Mutating a minibinder against a DUF1854 protein

The target is a DUF1854 domain-containing protein from Bacillaceae.

Target sequence: MKDPFDITIFEPNDISFKRNPGGILCAVIDGTSYSGITLYQAFPFKKPAMFISVWHKSEQELGVIRDIEELDQESRLEVKKELRIRYIIPTVLKVKTISEETGLWLFKLETDRGDVQLIMPNIHEHIQFIGRDRLVITDMDGKRCEIPNTQLLDTHSRIELQKII

Starting binder sequence: SAEENRRAMLELAKAAHDLLEILHDSGNDNEILIGIAGKLKRQLIYALNNGQEADTAEIREQVDMARAGVERSERARQ

Here is the predicted structure of the unmutated complex.
Amino acid sequence: MKDPFDITIFEPNDISFKRNPGGILCAVIDGTSYSGITLYQAFPFKKPAMFISVWHKSEQELGVIRDIEELDQESRLEVKKELRIRYIIPTVLKVKTISEETGLWLFKLETDRGDVQLIMPNIHEHIQFIGRDRLVITDMDGKRCEIPNTQLLDTHSRIELQKII
Amino acid sequence: SAEENRRAMLELAKAAHDLLEILHDSGNDNEILIGIAGKLKRQLIYALNNGQEADTAEIREQVDMARAGVERSERARQ
């Protein structure tokens, strides 16, 4: 039985990143290139550059980077680029449902980049008004969506949104 | 049932997230504990977002072990 506490923490020199000709992020560990790297932030709001978990094909965690600022320059740039891609914030077209279950809020949204589900433990830290009418919604995993103007949403969407504002 | 499994996954994801919040709020930079809690949360969120079931009995044991580790670490720092 594998020890669930067996988590690899990368020394800065033991992992590097590059992007292949197709634009896919790859990690190089001990001379082996892993294509299809996904990055996740343990603290997406408060420590966005620290404790970044590195996953291969969304199936296997390879390890954790303590601080991306300690990586070599090329790797640091490619990692920052990949995390910034998460900043390409989909625009909410419709709010399909907003519900609360088991102490979590679930947002099911139709966006200009497809349907998404956002899951968060509370509203006050995860919903940010920008001015009067603009909302930014960030789930507990760091995924974001934007409502540019809540008053322009269809009636159903505005009714659902009233559950939280 | 599948619905019971989904609700358990939500509960466990919240529990894993809460451990990360405790570690952050106390200034505890224990990378292993952060890594475990983060991994558990990531696995659960992935399954939830893809409509998959998980072995919630096993994951609950792992969350409980992570919680105990966090509690021990916090005591040692006080």
């Amino acid at each position: 039985m594998k020890d669930p506490f067996d988590i690899t923490i990368f020394e800065p020199n033991d992992i590097s990143f590059k992007r292949n000709p197709g634009g896919i992020l790859c990690a190089v560990i001990d001379g082996t290139s892993y294509s299809g790297i996904t990055l996740y932030q343990a603290f997406p709001f408060k420590k966005p550059a620290m404790f970044i978990s590195v996953w291969h094909k969304s199936e296997q965690e390879l390890g954790v980077i303590r601080d991306i600022e300690e990586l070599d320059q090329e790797s640091r740039l490619e990692v920052k680029k990949e995390l910034r891609i998460r900043y390409i914030i989909p625009t909410v077209l419709k709010v399909k449902t907003i519900s609360e279950e088991t102490g979590l809020w679930l947002f099911k949204l139709e966006t200009d980049r497809g349907d998404v589900q956002l899951i968060m433990p509370n509203i006050h830290e995860h919903i940010q008004f920008i001015g009067r009418d603009r909302l930014v919604i960030t789930d507990m995993d760091g995924k974001r969506c934007e409502i540019p103007n809540t008053q322009l949403l269809d009636t159903h969407s505005r009714i659902e949104l009233q559950k939280i504002i | 049932s599948a619905e019971e499994n989904r609700r358990a996954m939500l509960e466990l994801a919240k529990a894993a997230h809460d451990l990360l919040e405790i570690l952050h709020d106390s200034g505890n930079d224990n990378e292993i504990l952060i890594g475990i809690a983060g991994k558990l949360k990531r696995q659960l969120i992935y399954a939830l977002n893809n409509g998959q079931e998980a072995d919630t009995a096993e994951i609950r044991e792992q969350v409980d072990m992570a919680r105990a580790g966090v509690e021990r670490s916090e005591r040692a720092r006080q």

Every structure and every effect on binding described here comes from a computational assessment of the interface, with no experiment behind it.

Q: What happens if we mutate the binder from E to Y at position 31 and from I to H at position 45, both in helix 2?

A: The mutant is expected to be a weaker binder, so the starting design remains the parent sequence. In the parent, binder E31 rests against target I9, F51 and R66 and forms a salt bridge with that arginine, while binder I45 lies against target M140. The mutant cannot be placed reliably on the target, so its contacts are unknown. Losing a charge pair and putting a polar ring beside methionine could both be costly.

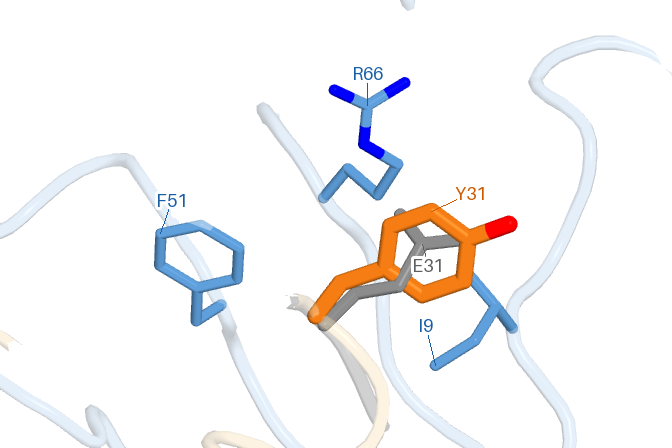
E to Y at position 31, with the old side chain in gray, the new one in orange and target I9, F51 and R66 in blue. Only one of the repeated predictions is pictured each time, with dashes for its possible hydrogen bonds; the text goes by what most predictions agree on, which may be fewer bonds.

Q: What about L to F at position 20, in helix 1, with L to M at position 33, in helix 2?

A: A weaker binder is expected, and the parent stays. Binder L20 sits against target F43, and binder L33 only grazes target F5. The mutant's predicted placement is again too uncertain to interpret. Both mutations preserve hydrophobic character, so shape may be the difficulty, though we cannot tell at which position.

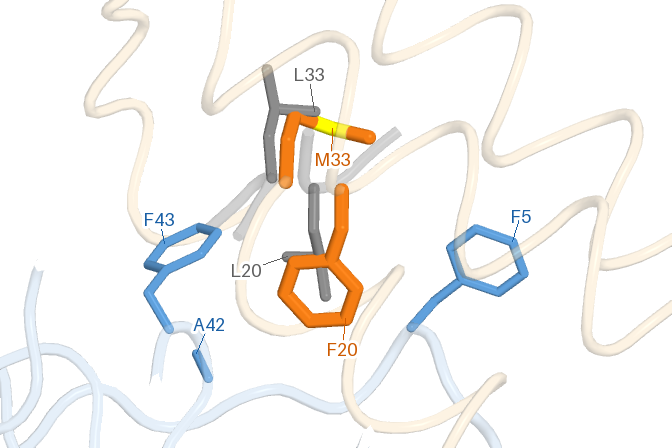
L to F at position 20 and L to M at position 33, with target F5, A42 and F43.

Q: Suppose helix 2 takes I to L at position 36, K to Y at position 41 and N to H at position 49. How does that compare?

A: Predicted binding is about the same, and the mutations are not kept. At binder position 36, leucine trades target I7 for P4 while staying on F5. Binder Y41 retains the lysine's hydrogen bond to the backbone of target M140 but loses the packing against that residue. Binder H49 gives up the hydrogen bond to target Q117 and only brushes I119, D139 and D141. Either the lost contacts matter little or the changes offset one another.

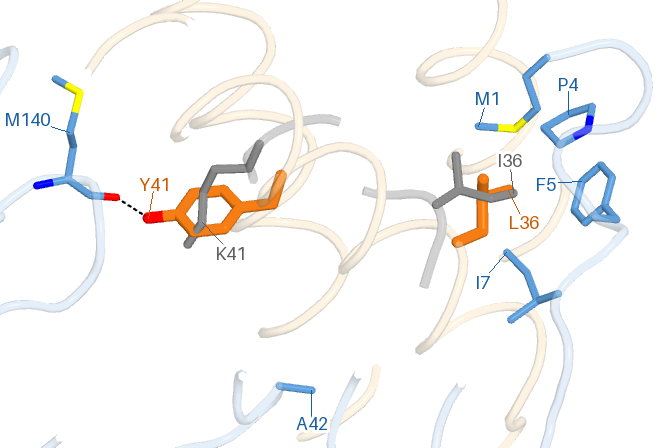
I to L at position 36 and K to Y at position 41, with target residues including P4, F5, I7 and M140.

Q: What follows from D to E at position 29, in the loop before helix 2, together with E to A at position 31?

A: This mutant is expected to be a stronger binder, and it becomes the parent sequence. Binder E29 keeps the aspartate's salt bridge to target K47 and its contact with F51, and adds a backbone hydrogen bond to R66. Binder A31 loses the salt bridge to target R66 but still meets I9 and F51, and neighboring binder I32 gains contact with target I7. A small nonpolar side chain may suit this largely hydrophobic patch better than glutamate, although neither mutation can be credited alone.

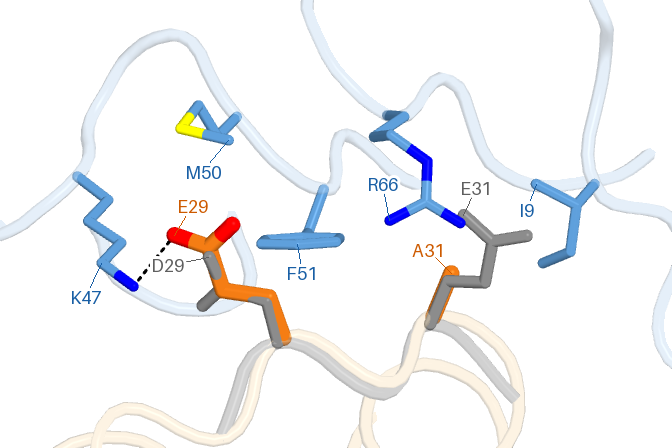
D to E at position 29 and E to A at position 31, with target I9, K47, F51 and R66.

Q: How does A to V at position 66, in helix 3, fare?

A: We expect a weaker binder, so the parent keeps its alanine. Either side chain makes only glancing contact with target F5, and far away binder L10 gains contact with target T102. These contacts do not explain the loss.

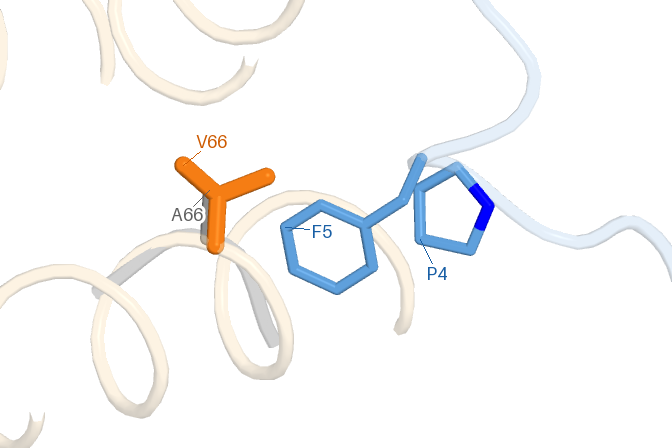
A to V at position 66, with target P4 and F5.

Q: And I to A at position 36?

A: The expectation is a stronger binder, and A36 joins the parent sequence. The isoleucine touches P4, F5 and I7 in the target's N-terminal loop, whereas alanine touches just P4 and F5. Binder K39 now reaches target I7, and binder M65 loses contact with target F5. Perhaps the smaller side chain lets that loop settle more comfortably against the binder. Alanine also favors a helix more than isoleucine does.

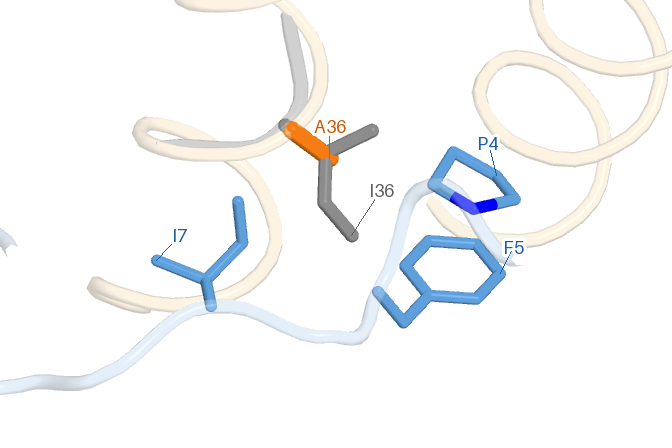
I to A at position 36, with target P4, F5 and I7.

Q: What do we get from E to S at position 3, in helix 1, plus K to R at position 41?

A: Expected binding hardly changes, and the parent is retained. Binder E3 lies near the like charge of target E101, while serine makes no lasting contact. Binder R41 stays against target M140, shifts its hydrogen bonding from that residue's backbone to those of Q41 and A42, and pairs with D141. Elsewhere, binder E11 meets target T102, but binder R7 loses a salt bridge to target E101. Charges that look better matched do not necessarily add up to a gain.

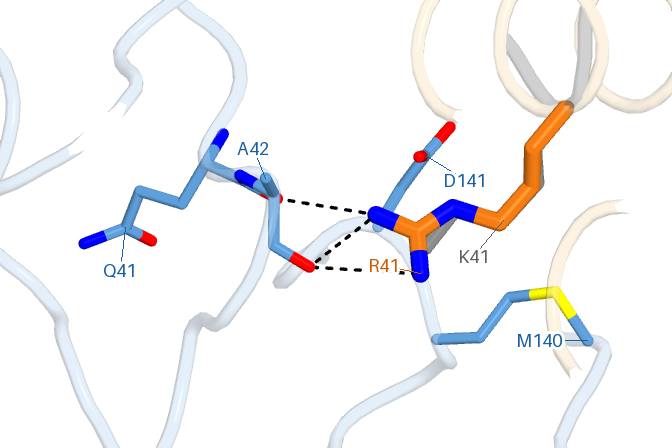
K to R at position 41, with target Q41, A42, M140 and D141.

Q: Now take K to M at position 39 and K to D at position 41, both in helix 2. What is the effect?

A: The pair is expected to make a weaker binder and is dropped. Binder K39 lies along target I7, W55 and E61, of which methionine keeps only E61. Binder D41 loses both the packing and the backbone hydrogen bond at target M140, and brings a negative charge close to target D141. New contacts from binder E11 to target T102 and from binder E58 to the backbone of target K2 do not compensate. Repulsion is a plausible cause, since mutants with tyrosine or arginine at position 41 hold level, but position 39 may share the blame.

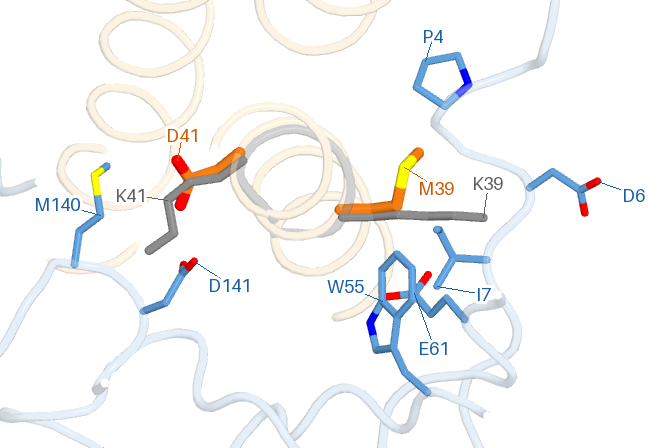
K to M at position 39 and K to D at position 41, with target residues including I7, W55, E61, M140 and D141.

Q: Where does N to R at position 49 leave us?

A: It should be a comparable binder, by prediction, and N49 stays. Arginine exchanges the hydrogen bond to target Q117 for salt bridges with target D139 and D141 and contact with K143. The cost of desolvating and ordering a long charged side chain may cancel what those pairs offer.

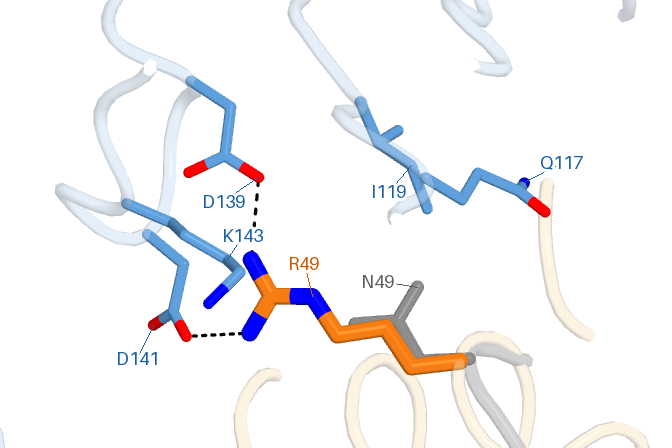
N to R at position 49, with target Q117, D139, D141 and K143.

Q: What does L to F at position 10, in helix 1, do?

A: The mutant is expected to be neither a stronger nor a weaker binder, so leucine remains. Both side chains lie on target E101 and L104, with the ring reaching I119 in place of L106. Binder E58 gains a hydrogen bond to the backbone of target K2, while binder R7 loses its pairing with target E101. This surface seems to accept either hydrophobic residue.

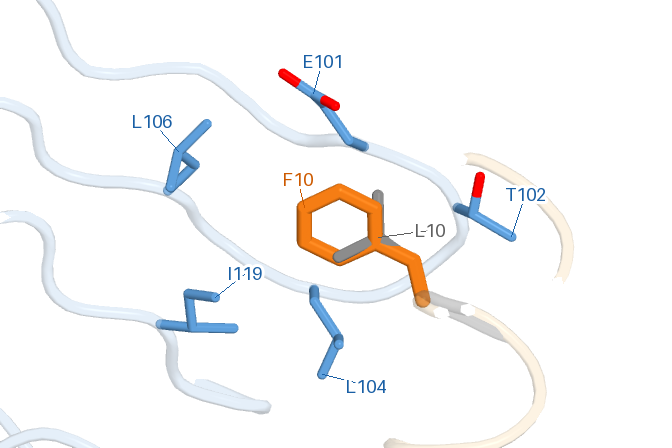
L to F at position 10, with target E101, L104, L106 and I119.

Q: Consider E to D at position 29, I to L at position 45 and A to V at position 66. How does the combination do?

A: It is expected to be a stronger binder, and all three mutations pass into the parent sequence. Binder D29 loses the salt bridge to target K47 and only skims F51 and R66. Binder L45 keeps the isoleucine's contacts with target I119 and M140 and extends to D141. Binder V66 now rests on target P4 and F5, which alanine scarcely reaches. Elsewhere, binder E21 and D25 form salt bridges with target K46, and binder M65 regains target F5, while binder R7 loses target E101 and binder A36 loses target P4.

Recall that valine at position 66 is unfavorable alone in an earlier parent. The intervening alanine at position 36 may make room for it, or the accompanying mutations may outweigh its cost.

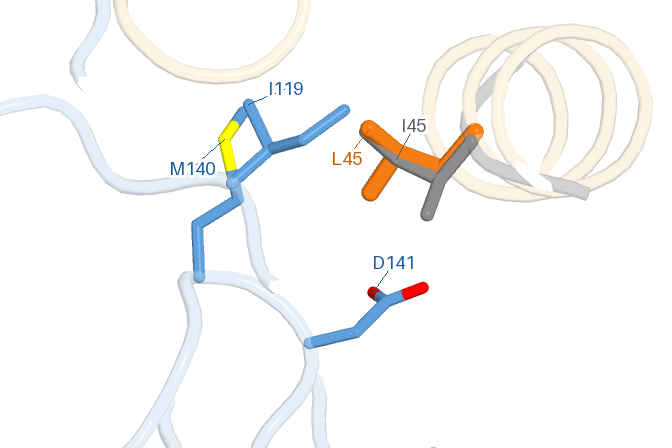
I to L at position 45, with target I119, M140 and D141.

Q: What about A to G at position 13, in helix 1, with I to L at position 34 and L to V at position 45, in helix 2?

A: A far weaker binder is expected, and the parent stands. Binder position 13 grazes target M140 either way, and binder L34 keeps the contacts with target F43 and F51. The shorter binder V45 loses target I119 and hardly reaches M140 and D141, while binder A31 loses target F51. Poorer packing at position 45 is a reasonable suspect, but so is glycine, which tends to destabilize helices, and an effect of position 34 cannot be excluded.

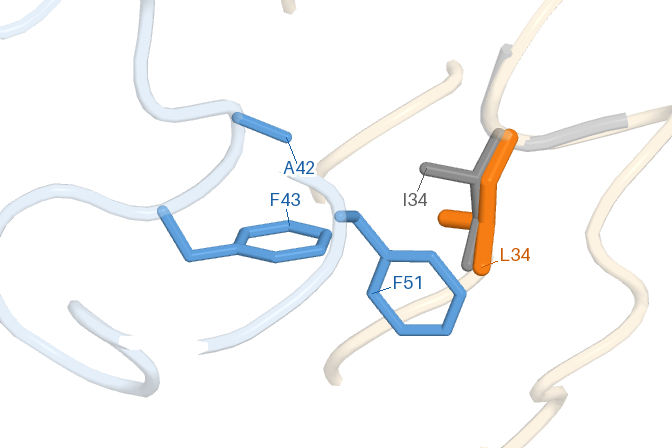
I to L at position 34, with target A42, F43 and F51.

Q: How does the binder respond to A to P at position 31?

A: Its predicted binding is essentially unchanged, and we keep alanine. Proline touches the same target residues, I9, F51 and R66. Binder R7 recovers its salt bridge to target E101, and binder D29 settles against target F51. Proline is probably tolerated because this position lies at the beginning of helix 2, where a backbone NH is not needed for helical hydrogen bonding.

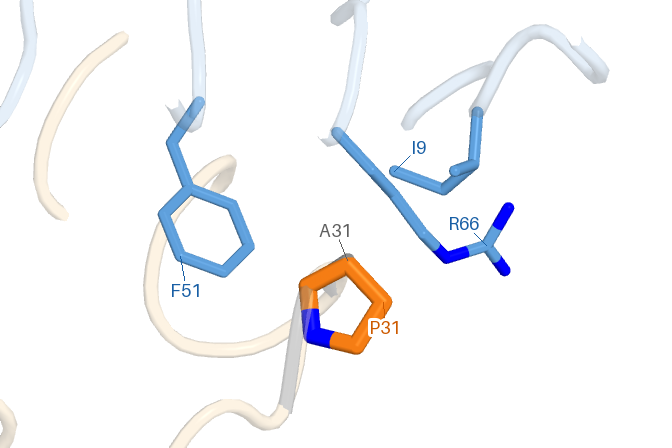
A to P at position 31, with target I9, F51 and R66.

Q: Suppose we combine E to L at position 11, in helix 1, with D to E at position 29 and L to M at position 33. What then?

A: We expect a binder of similar strength, and none of these is carried forward. Binder L11 makes fuller contact with target T102, and binder E29 restores the salt bridge to target K47 and the packing on F51. However, binder M33 only brushes target F5, where leucine rests in the parent, and binder M65 moves from target F5 to M1. The losses around F5 may balance the gains.

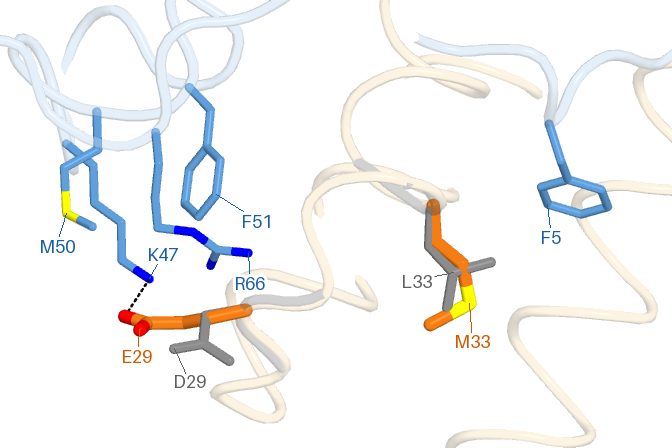
D to E at position 29 and L to M at position 33, with target F5, K47, F51 and R66.

Q: What comes of E to W at position 21, in helix 1?

A: This mutant is expected to be a weaker binder and is set aside. Binder E21 forms a salt bridge with target K46, while tryptophan can lie against the lysine but offers no opposite charge. Binder D25 loses its bridge to the same lysine, although binder R7 regains one to target E101. Target K46 appears better served by acidic partners than by a large ring.

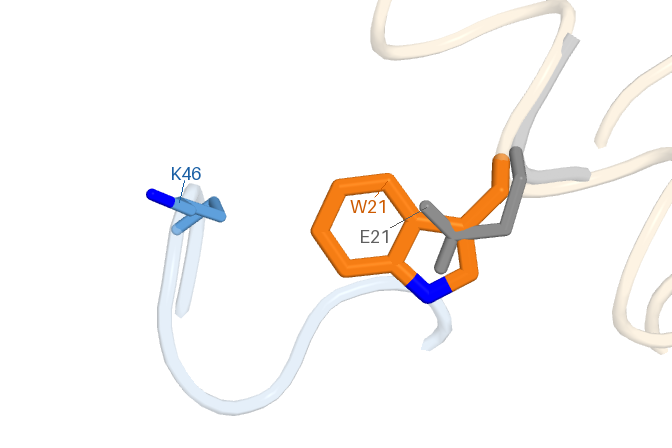
E to W at position 21, with target K46.

The best design overall is therefore the current parent sequence: SAEENRRAMLELAKAAHDLLEILHDSGNDNAILIGAAGKLKRQLLYALNNGQEADTAEIREQVDMVRAGVERSERARQ

It differs from the start by E to A at position 31, I to A at position 36, I to L at position 45 and A to V at position 66, with position 29 back at aspartate. It is expected to be a far stronger binder than the start, and its interface is predicted with confidence.

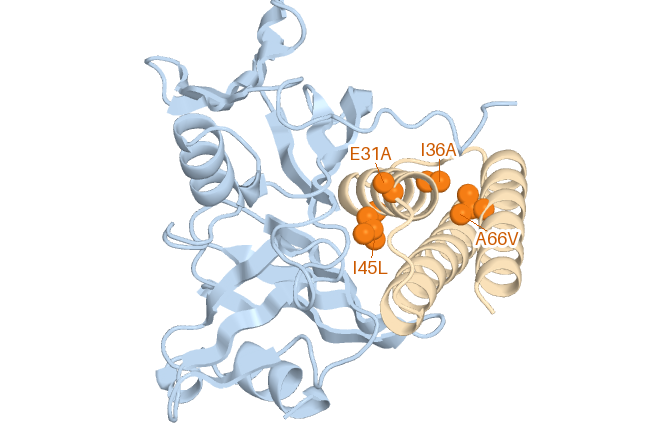
The whole final complex, with the target in pale blue, the binder in pale orange and the side chains that differ from the start as orange spheres.

For this target, the predictions favor hydrophobic side chains sized to their sites. That means compact residues at binder position 31, against target I9 and F51, and at position 36, against target F5, with leucine at position 45 reaching target I119 and M140. Binder I32, L33, M65 and V66 also cover the target's N-terminal loop, though valine is favored only in combination. Binder L20 and I34 cover target F43, and position 10 accepts leucine or phenylalanine against target L104.

Around this packing, the predictions favor acidic residues at binder positions 21 and 25 facing target K46, binder K39 along target W55, and a side chain at position 41 that can hydrogen bond to the target backbone. They disfavor tryptophan at position 21 and, on the less certain evidence of combined mutations, aspartate at 41, valine or histidine at 45, tyrosine at 31, phenylalanine at 20 and glycine at 13. Extra salt bridges to target D139 or D141 bring no clear predicted gain.